Reading a minibinder's interface with an acyl-CoA transferase

A tryptophan is the most distinctive residue of this site on an acyl-CoA transferase from Alphaproteobacteria. Its broad aromatic ring sits on a strand, in a surface otherwise rich in aspartate and glutamate. Facing it is a 75-residue minibinder with three helices.

The target sequence is: MSKRLDVLTAVRALVKAALPAADVFGLEPGDEAPARISPGGRVVIRTGDMVETDVDLSPVFYWYDHRIPLEFTAPSEEALDAMFVAIGTAVDADRTLGGLCEWIEPTGPMTEDLHVAGGSSPRGGDTAIVASYGTPNPLT

The starting binder is: SADDERSAAARRIRRLLRRLERHIDEGPSNAAPLLEYIEGLYADYREEHPGDPGFDELAREFDAGLEEAERRLAQ

Co-folded model of the target and the binder:
């Protein structure tokens, strides 16, 4: 497995551990989110993008910031906030993904700014984990 | 080798100091966990390499980074 996939897998594990009542999707073919939201909410993990941040030359080694989007859906604003807090707390408790990364950071959340009259729609929000790590080859 | 490990540790600390500068620029309160991590790495490096003559340059870079971080966080 590539370092990229190892990091994505570790982020999925961090999310599942932080949010045991949530359904966690993404990163695998056929891993589709159902229409119905469980009471613990939903997180969809996207593969995101890597940006090269540094290159060592002796020996050659490439360093990246890998932004891994997390897309949240929750039954209420309070539930959504609790999910964000849990992820932030999990990141604070493990800033290196068990040594897999040099550093990881959460981003500030972006939520729906919606005040239309209507029913009790689920609440949505996005954040990301930015993982900093290096490899001897960009594809490994 | 001890020289290879020192070089890798120094590069890691330098990369993290550059990241700390970005954190301070974007929001000083976000910098504290990273600063604590860098301090721990530096302390581990000192404990593993007592009396290392290559240490003085890294110490100067670390001290400068801490001083800048503290100055900006005091604003």
């Amino acid at each position: 497995m590539s370092k990229r996939l190892d990091v994505l897998t570790a982020v999925r594990a961090l999310v599942k551990a932080a949010l045991p009542a949530a359904d966690v999707f993404g990163l695998e073919p056929g891993d589709e989110a159902p229409a119905r939201i469980s009471p613990g909410g939903r997180v969809v993990i996207r593969t995101g993008d890597m940006v090269e941040t540094d290159v060592d030359l002796s020996p050659v080694f490439y360093w990246y910031d890998h932004r891994i989007p997390l897309e949240f859906t929750a039954p209420s604003e309070e539930a959504l906030d609790a999910m964000f807090v849990a992820i932030g707390t999990a990141v604070d408790a493990d800033r290196t993904l068990g040594g897999l990364c040099e550093w990881i950071e959460p981003t500030g959340p972006m939520t729906e700014d919606l005040h239309v009259a209507g029913g009790s729609s689920p609440r949505g929000g996005d954040t990301a984990i930015v993982a900093s790590y290096g490899t001897p080859n960009p594809l490994t | 080798s001890a020289d290879d490990e020192r070089s890798a540790a120094a590069r890691r600390i330098r990369r993290l100091l550059r990241r700390l500068e970005r954190h301070i620029d974007e929001g000083p309160s976000n910098a504290a966990p990273l600063l604590e991590y860098i301090e721990g790495l530096y302390a581990d490096y000192r404990e593993e390499h007592p009396g290392d003559p290559g240490f003085d340059e890294l110490a100067r870079e670390f001290d400068a980074g801490l001083e800048e971080a503290e100055r900006r966080l005091a604003q």

The tryptophan is target W103, with E102 and E105 beside it in sequence and D54, D56 and D65 also on strands. The binder's first helix meets these acids with a row of arginines, while its second lays P33, L34 and Y37 against W103. Each round mutates the best design so far, called the template, and is compared with it. Every structure and every change in binding described here comes from computation, and none from measurement.

Round 1 makes the mutation Y37→H in the binder's second helix, and it is predicted to be neutral. Tyrosine rests against target T96 and W103, whereas the smaller histidine ring reaches only W103. The contact with T96 therefore seems to add little. The template keeps its tyrosine.

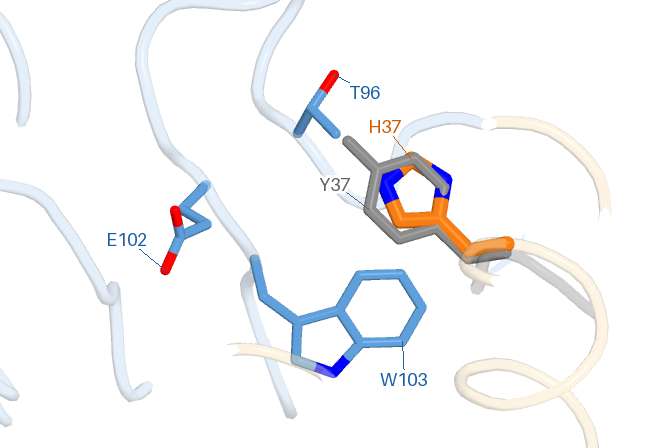
Binder Y37→H is shown with the old side chain in gray, the new one in orange, and target T96, E102 and W103 in blue. Only one of the repeated predictions is pictured each time, with dashes for its possible hydrogen bonds; some don't hold up in repeat predictions, and the text doesn't count them.

Round 2 pairs A8→R in the first helix with L34→F in the second, and the variant is predicted to bind far worse. In the template, A8 has no stable contact with the target and L34 lies against target W103. The mutant cannot be placed reliably on the target, so there are no new contacts to read and the blame cannot be divided. Both mutations are dropped.

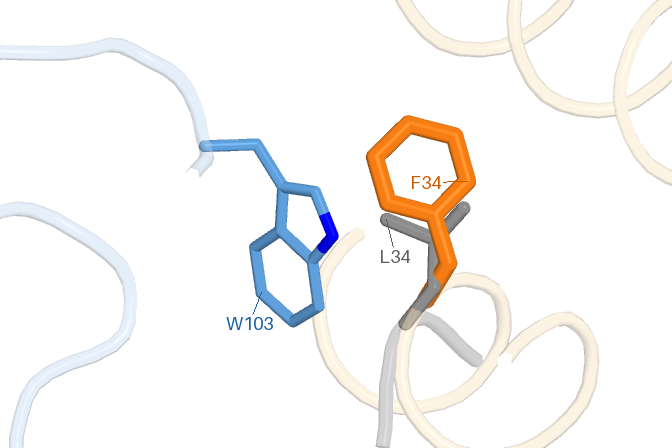
Binder L34→F is shown beside target W103.

In round 3, L34→S alone is computed to be strongly unfavorable. Leucine offers target W103 a greasy surface that the short, polar serine cannot match, and the model no longer settles on a trustworthy complex. So large an effect from one mutation suggests that this packing anchors the second helix. L34 stays.

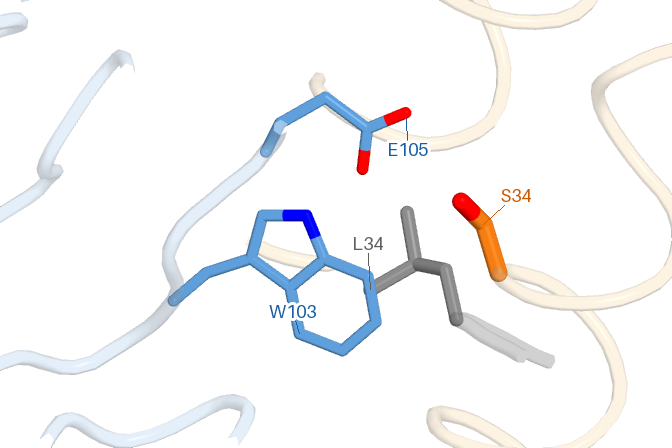
Binder L34→S is shown with target W103 and E105.

Round 4 combines P33→I and L34→I, which together are predicted to be highly deleterious. Binder P33 normally touches target R95 and W103, with L34 alongside on the tryptophan, but the mutant's binding geometry is uncertain. Isoleucine is hydrophobic yet branches close to the backbone, so shape may matter here as much as greasiness. Either mutation could be responsible, and neither is kept.

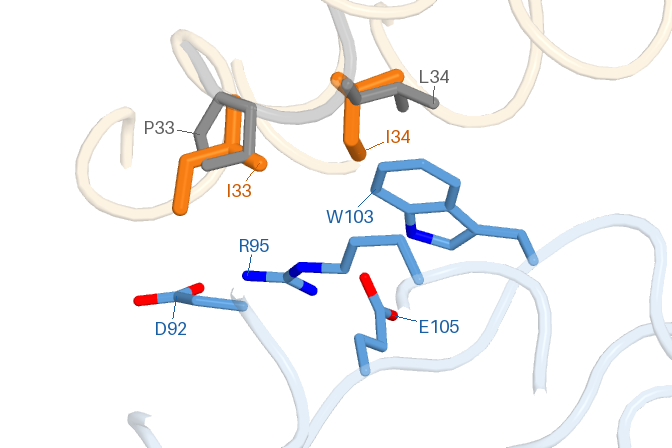
Binder P33→I and L34→I are shown with target D92, R95, W103 and E105.

Round 5 tries L34→F by itself, and the design is predicted to bind worse. Phenylalanine still meets target W103, but binder R12 and H23 lose their packing against target E102 and E105 respectively, while binder R11 gains a hydrogen bond to the backbone of target S58. The larger ring may shift the whole binder. The loss is milder than in round 2, which hints that A8→R adds to the damage there. The template is unchanged.

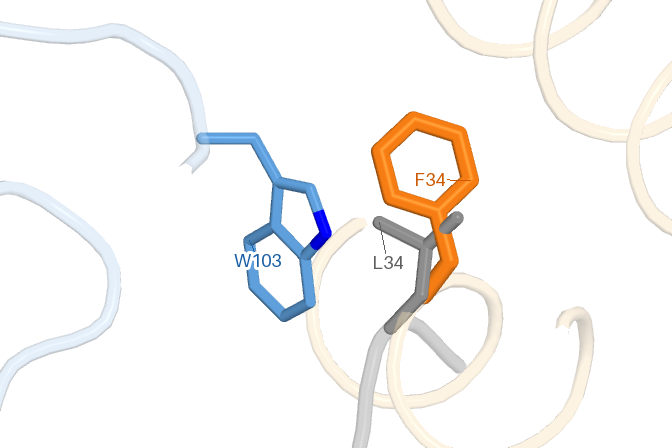
Binder L34→F is shown next to target W103.

Round 6 brings R12→A, in the first helix, and it is predicted to be beneficial. The arginine leans on target E102 without forming a salt bridge, and alanine only grazes that residue. Less contact does not explain a gain, though alanine favors a helix and may relieve crowding among the binder's positive charges. This variant becomes the template.

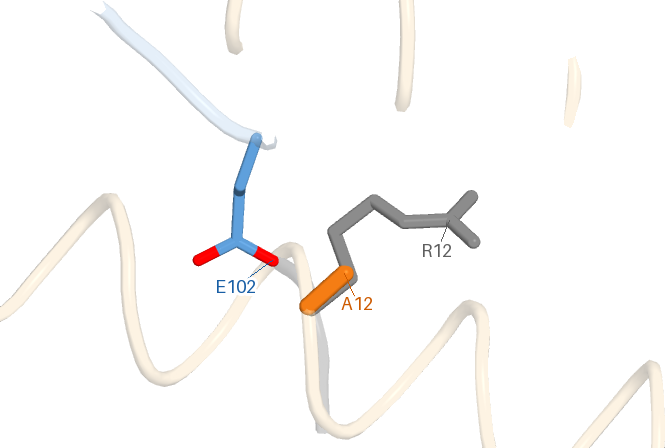
Binder R12→A is shown with target E102.

With H23→Y, further along the first helix, the round 7 design is predicted to bind worse. Histidine both packs against target E105 and hydrogen-bonds to it. Tyrosine does the same and adds a hydrogen bond to target W103, so the contacts do not account for the loss. Fitting the longer side chain may cost more than the added bond repays. H23 is retained.

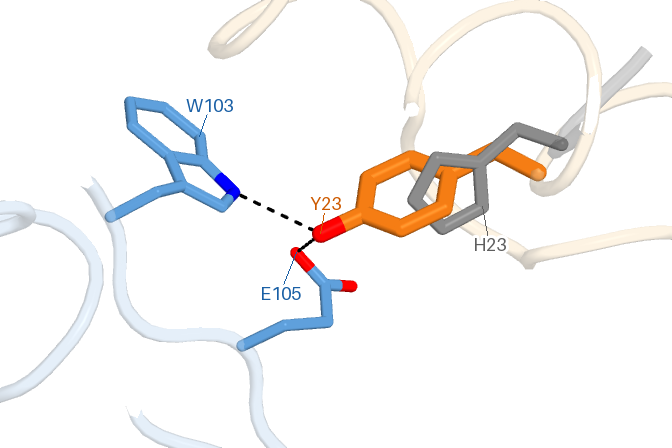
Binder H23→Y is shown with target W103 and E105.

Round 8 repeats Y37→H, now alongside binder A12, and predicted binding is again about the same. As before, histidine holds on to target W103 and lets go of T96, suggesting that either ring covers the tryptophan adequately. The template stays as it is.

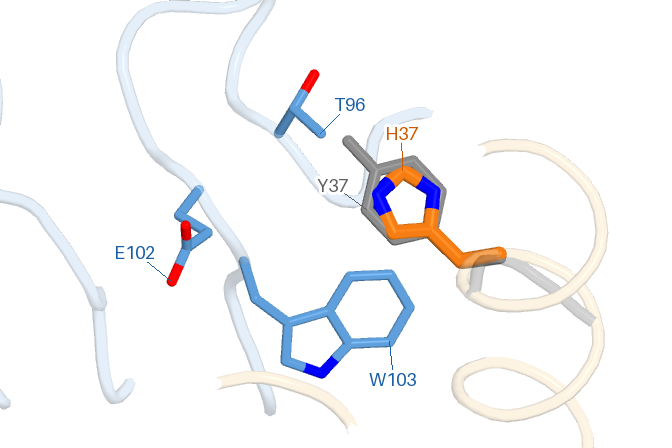
Binder Y37→H is shown with target T96, E102 and W103.

Round 9 joins R19→K to Y37→H, a pair predicted to be neutral. From the first helix, lysine reproduces arginine's salt bridge to target D65 and hydrogen bond to target S132, and it also lies against W103. Binder H37 again touches only the tryptophan. Both swaps preserve the basic or aromatic character of their positions, which probably explains the indifference. Neither is adopted here.

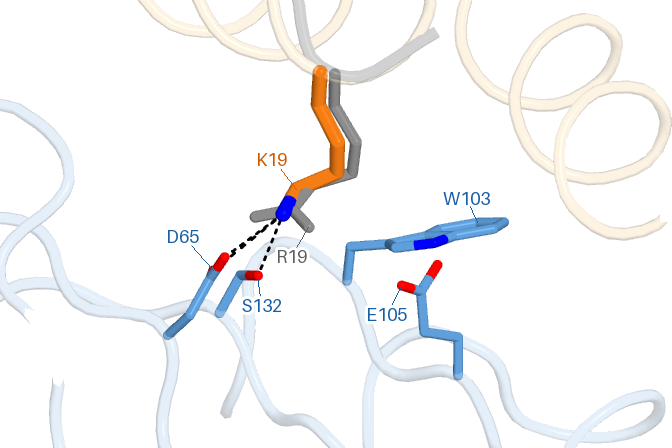
Binder R19→K is shown with target D65, W103, E105 and S132.

In round 10, Y37→H comes with L58→N in the third helix, and the combination is computed to be favorable. Histidine keeps its usual contact with target W103, and binder position 58 makes no lasting target contact with either side chain. Since Y37→H alone is neutral on this template, the gain points to L58→N, by itself or together with the histidine, although the contacts do not show how. Both enter the template.

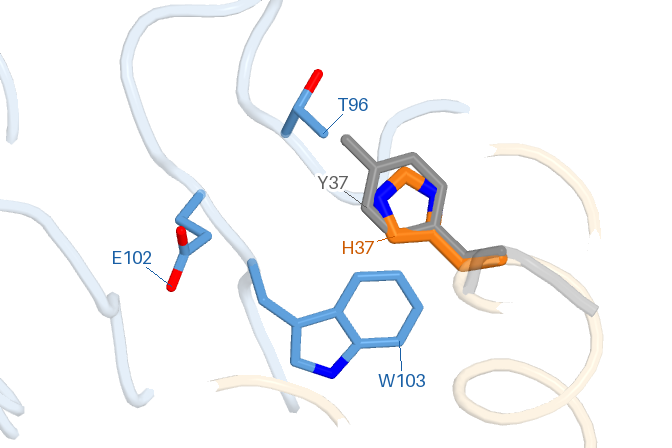
Binder Y37→H is shown near target T96, E102 and W103.

Round 11 makes R19→K along with P28→N, in the loop between the first two helices, and the result is predicted to bind better. Lysine preserves arginine's contacts with target D65, W103 and S132. N28 brushes target E105, where proline had no steady contact. Nearby, binder N30 now packs against E105, binder H37 hydrogen-bonds to the backbone of target E102, and binder P33 leaves W103. Removing the rigid proline may let the second helix settle differently, but that mutation is not tested alone. Both are carried forward.

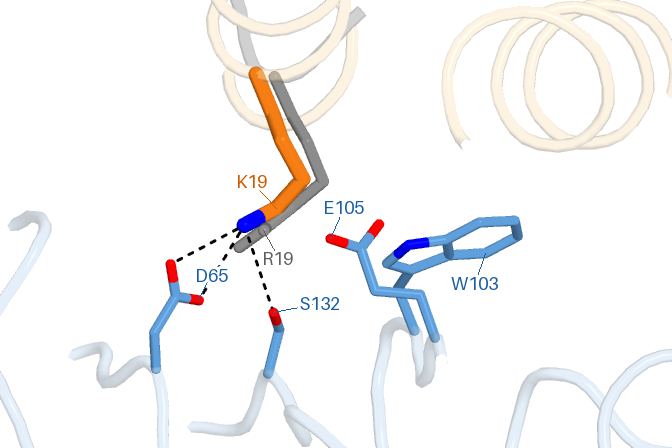
Binder R19→K is shown among target D65, W103, E105 and S132.

The round 12 mutations, R15→N and K19→M, are predicted to be deleterious. In the first helix, R15 forms salt bridges with target D56 and E102 and packs against D54 and W63, of which asparagine keeps only W63. Methionine touches target W103 and S132 but lacks lysine's salt bridge to D65 and hydrogen bond to S132. Among other shifts, binder R11 trades its salt bridge with target D56 for packing against F61 and W63. Extra packing apparently cannot replace positive charge on this acidic surface, and the pair is discarded.

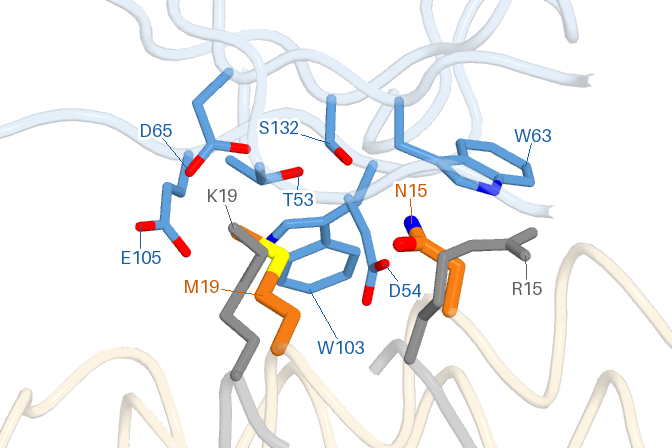
Binder R15→N and K19→M are shown with target residues including D54, W63, D65, W103 and S132.

Round 13 introduces R6→A and S7→L early in the first helix, plus L66→I in the third, and the set is computed to be favorable. Binder positions 6 and 66 have no steady target contact before or after. L7 just reaches target S58, in a loop, and binder R11 loses its salt bridge to target D56. These changes do not readily explain the gain. Alanine and leucine might steady the helix, but no single mutation can be credited. All three join the template.

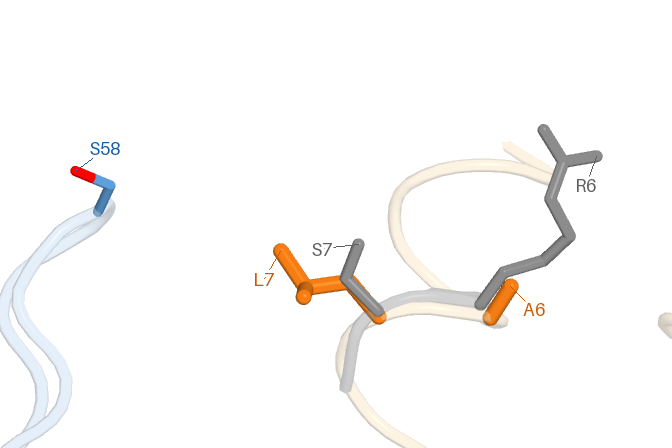
Binder S7→L and R6→A are shown with target S58.

Round 14 tests N30→D with I66→F, and the variant is predicted to bind worse. Near the start of the second helix, N30 packs against target E105 and hydrogen-bonds to the backbone of P106. Aspartate instead forms a salt bridge with target R95, while placing its negative charge close to E105. Binder L16 and P33 also lose their packing on target W103 and R95 respectively. Repulsion is a plausible cause, though position 66, still away from the interface, could act through the fold. Neither mutation is kept.

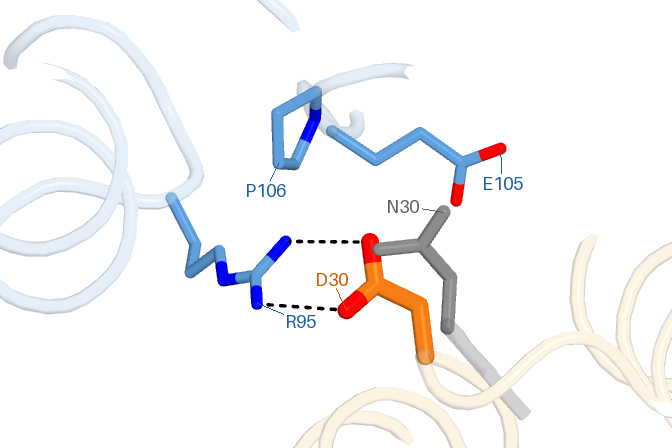
Binder N30→D is shown with target R95, E105 and P106.

In round 15, R18→V and L34→S together are computed to be strongly unfavorable. Valine removes the first helix's salt bridge to target D54, and serine still touches target W103 but offers much less surface. Binder R15 loses its salt bridge to target E102, and binder K19 parts from W103 and S132. New contacts from binder R11 and A12 evidently do not compensate. Round 3 suggests that serine could cause such a loss alone, leaving the cost of valine unknown. The template stands.

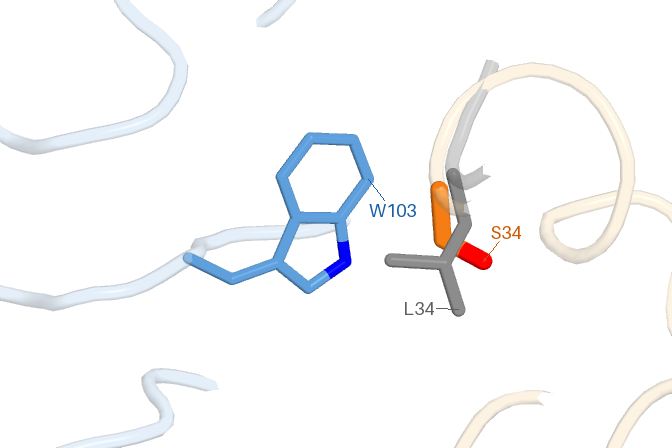
Binder L34→S is shown beside target W103.

Round 16 makes the reversal K19→R, which is predicted to be neutral. Both side chains pair with target D65, lie against W103 and hydrogen-bond to S132. A long, flexible chain ending in a positive charge seems to be what counts, which also supports P28→N as the likelier source of the gain in round 11. The template keeps lysine.

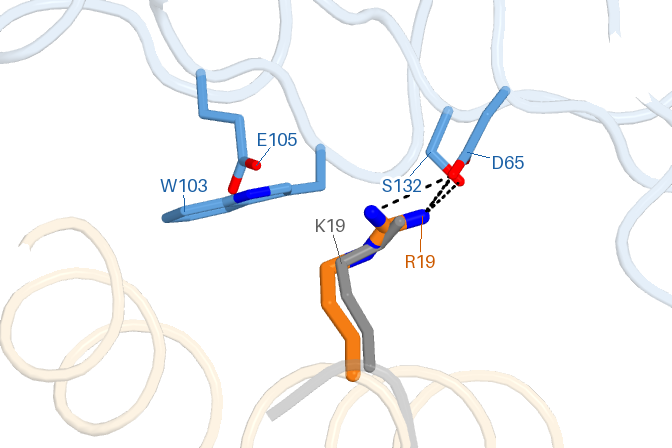
Binder K19→R is shown with target D65, W103, E105 and S132.

Carrying N30→R and L34→V, the round 17 design is predicted to bind far worse. Arginine gains a salt bridge to target E105 and touches T107, but gives up the backbone hydrogen bond to P106. Valine stays on target W103, and binder P33 moves from target R95 to that ring. Meanwhile binder R15 loses its salt bridge to E102, and binder L16 leaves W103. The shorter valine may seat the binder poorly, in line with other replacements of L34, but arginine may share the blame. Both are set aside.

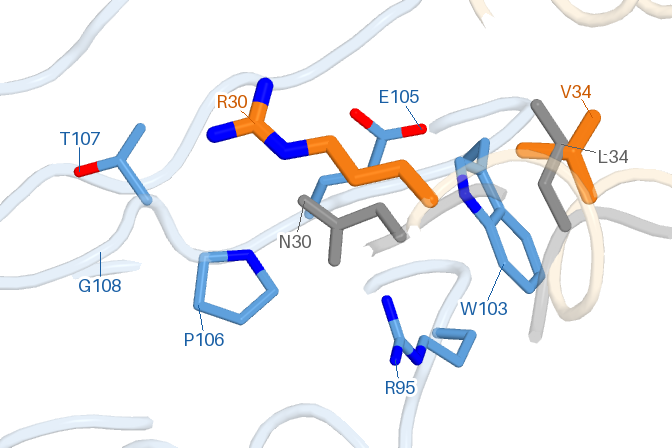
Binder N30→R and L34→V are shown with target residues including R95, W103, E105, P106 and T107.

Round 18 places G54→L in a binder loop, with essentially no change in predicted binding. Neither glycine nor leucine engages the target, and the loop appears to tolerate the added bulk. Glycine remains in the template.

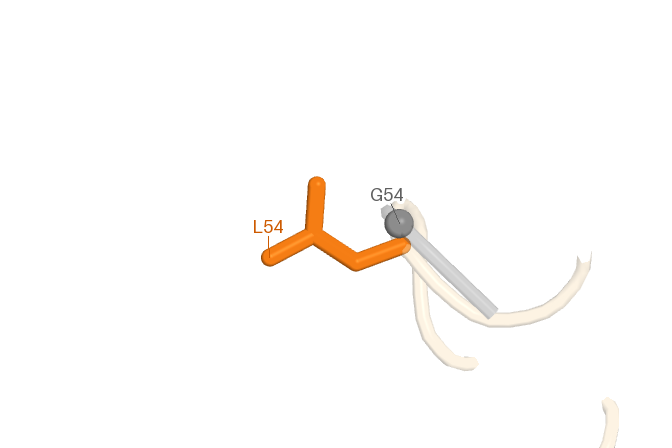
Binder G54→L is shown with no target residue close enough to be drawn.

Round 19 combines R11→L, A12→I and K19→E in the first helix, and they are predicted to be highly deleterious. In the template, R11 rests on target D56 and hydrogen-bonds to the backbone of S58, A12 grazes target E102, and K19 pairs with target D65. The mutant yields no dependable model of the complex. Glutamate facing D65 would turn attraction into repulsion, making it a natural suspect, but the three effects cannot be separated. None is carried forward.

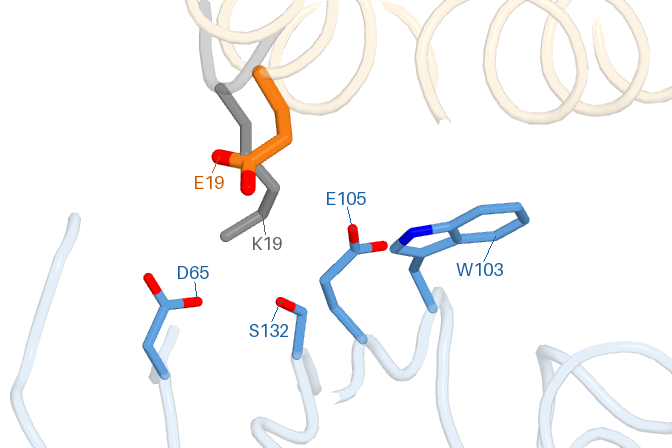
Binder K19→E is shown with target D65, W103, E105 and S132.

The best design overall is the template from round 13, which carries R6→A, S7→L, R12→A, R19→K, P28→N, Y37→H, L58→N and L66→I. It is predicted to bind far better than the starting binder, and its interface is modelled with confidence.

Its sequence is: SADDEALAAARAIRRLLRKLERHIDEGNSNAAPLLEHIEGLYADYREEHPGDPGFDENAREFDAGIEEAERRLAQ

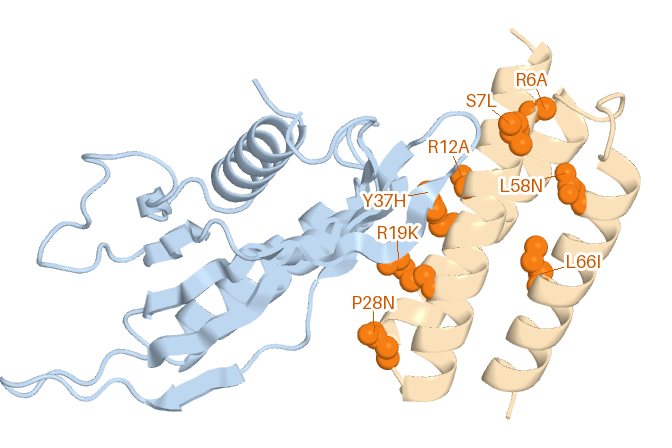
The whole final complex is shown with the target in pale blue, the binder in pale orange, and side chains that differ from the start as orange spheres.

The predictions favor a binder that fits closely around target W103 and answers the surrounding acids with positive charge. The clearest preference is for leucine at binder position 34, since every variant with a larger, smaller or differently branched residue there is predicted to bind worse, although only serine and phenylalanine are tested alone. Binder L16 and a ring at position 37, histidine or tyrosine, add to the packing on the tryptophan, while P33 rests on target R95.

Along the first helix, the favored pattern has lysine or arginine at position 19 for target D65, R15 between target D56 and E102, R18 opposite target D54, and R11 reaching target D56 and the backbone of S58. Near target E105, the models favor the modest polar side chains of binder H23 and N30, and at position 12 they prefer alanine to arginine. They argue against disturbing L34, stripping charge from positions 15 and 19 together, enlarging H23 to tyrosine and, more tentatively, setting an acid beside target D65 or E105. An added hydrogen bond or salt bridge does not ensure a predicted gain, and positions outside the main interface deserve attention too.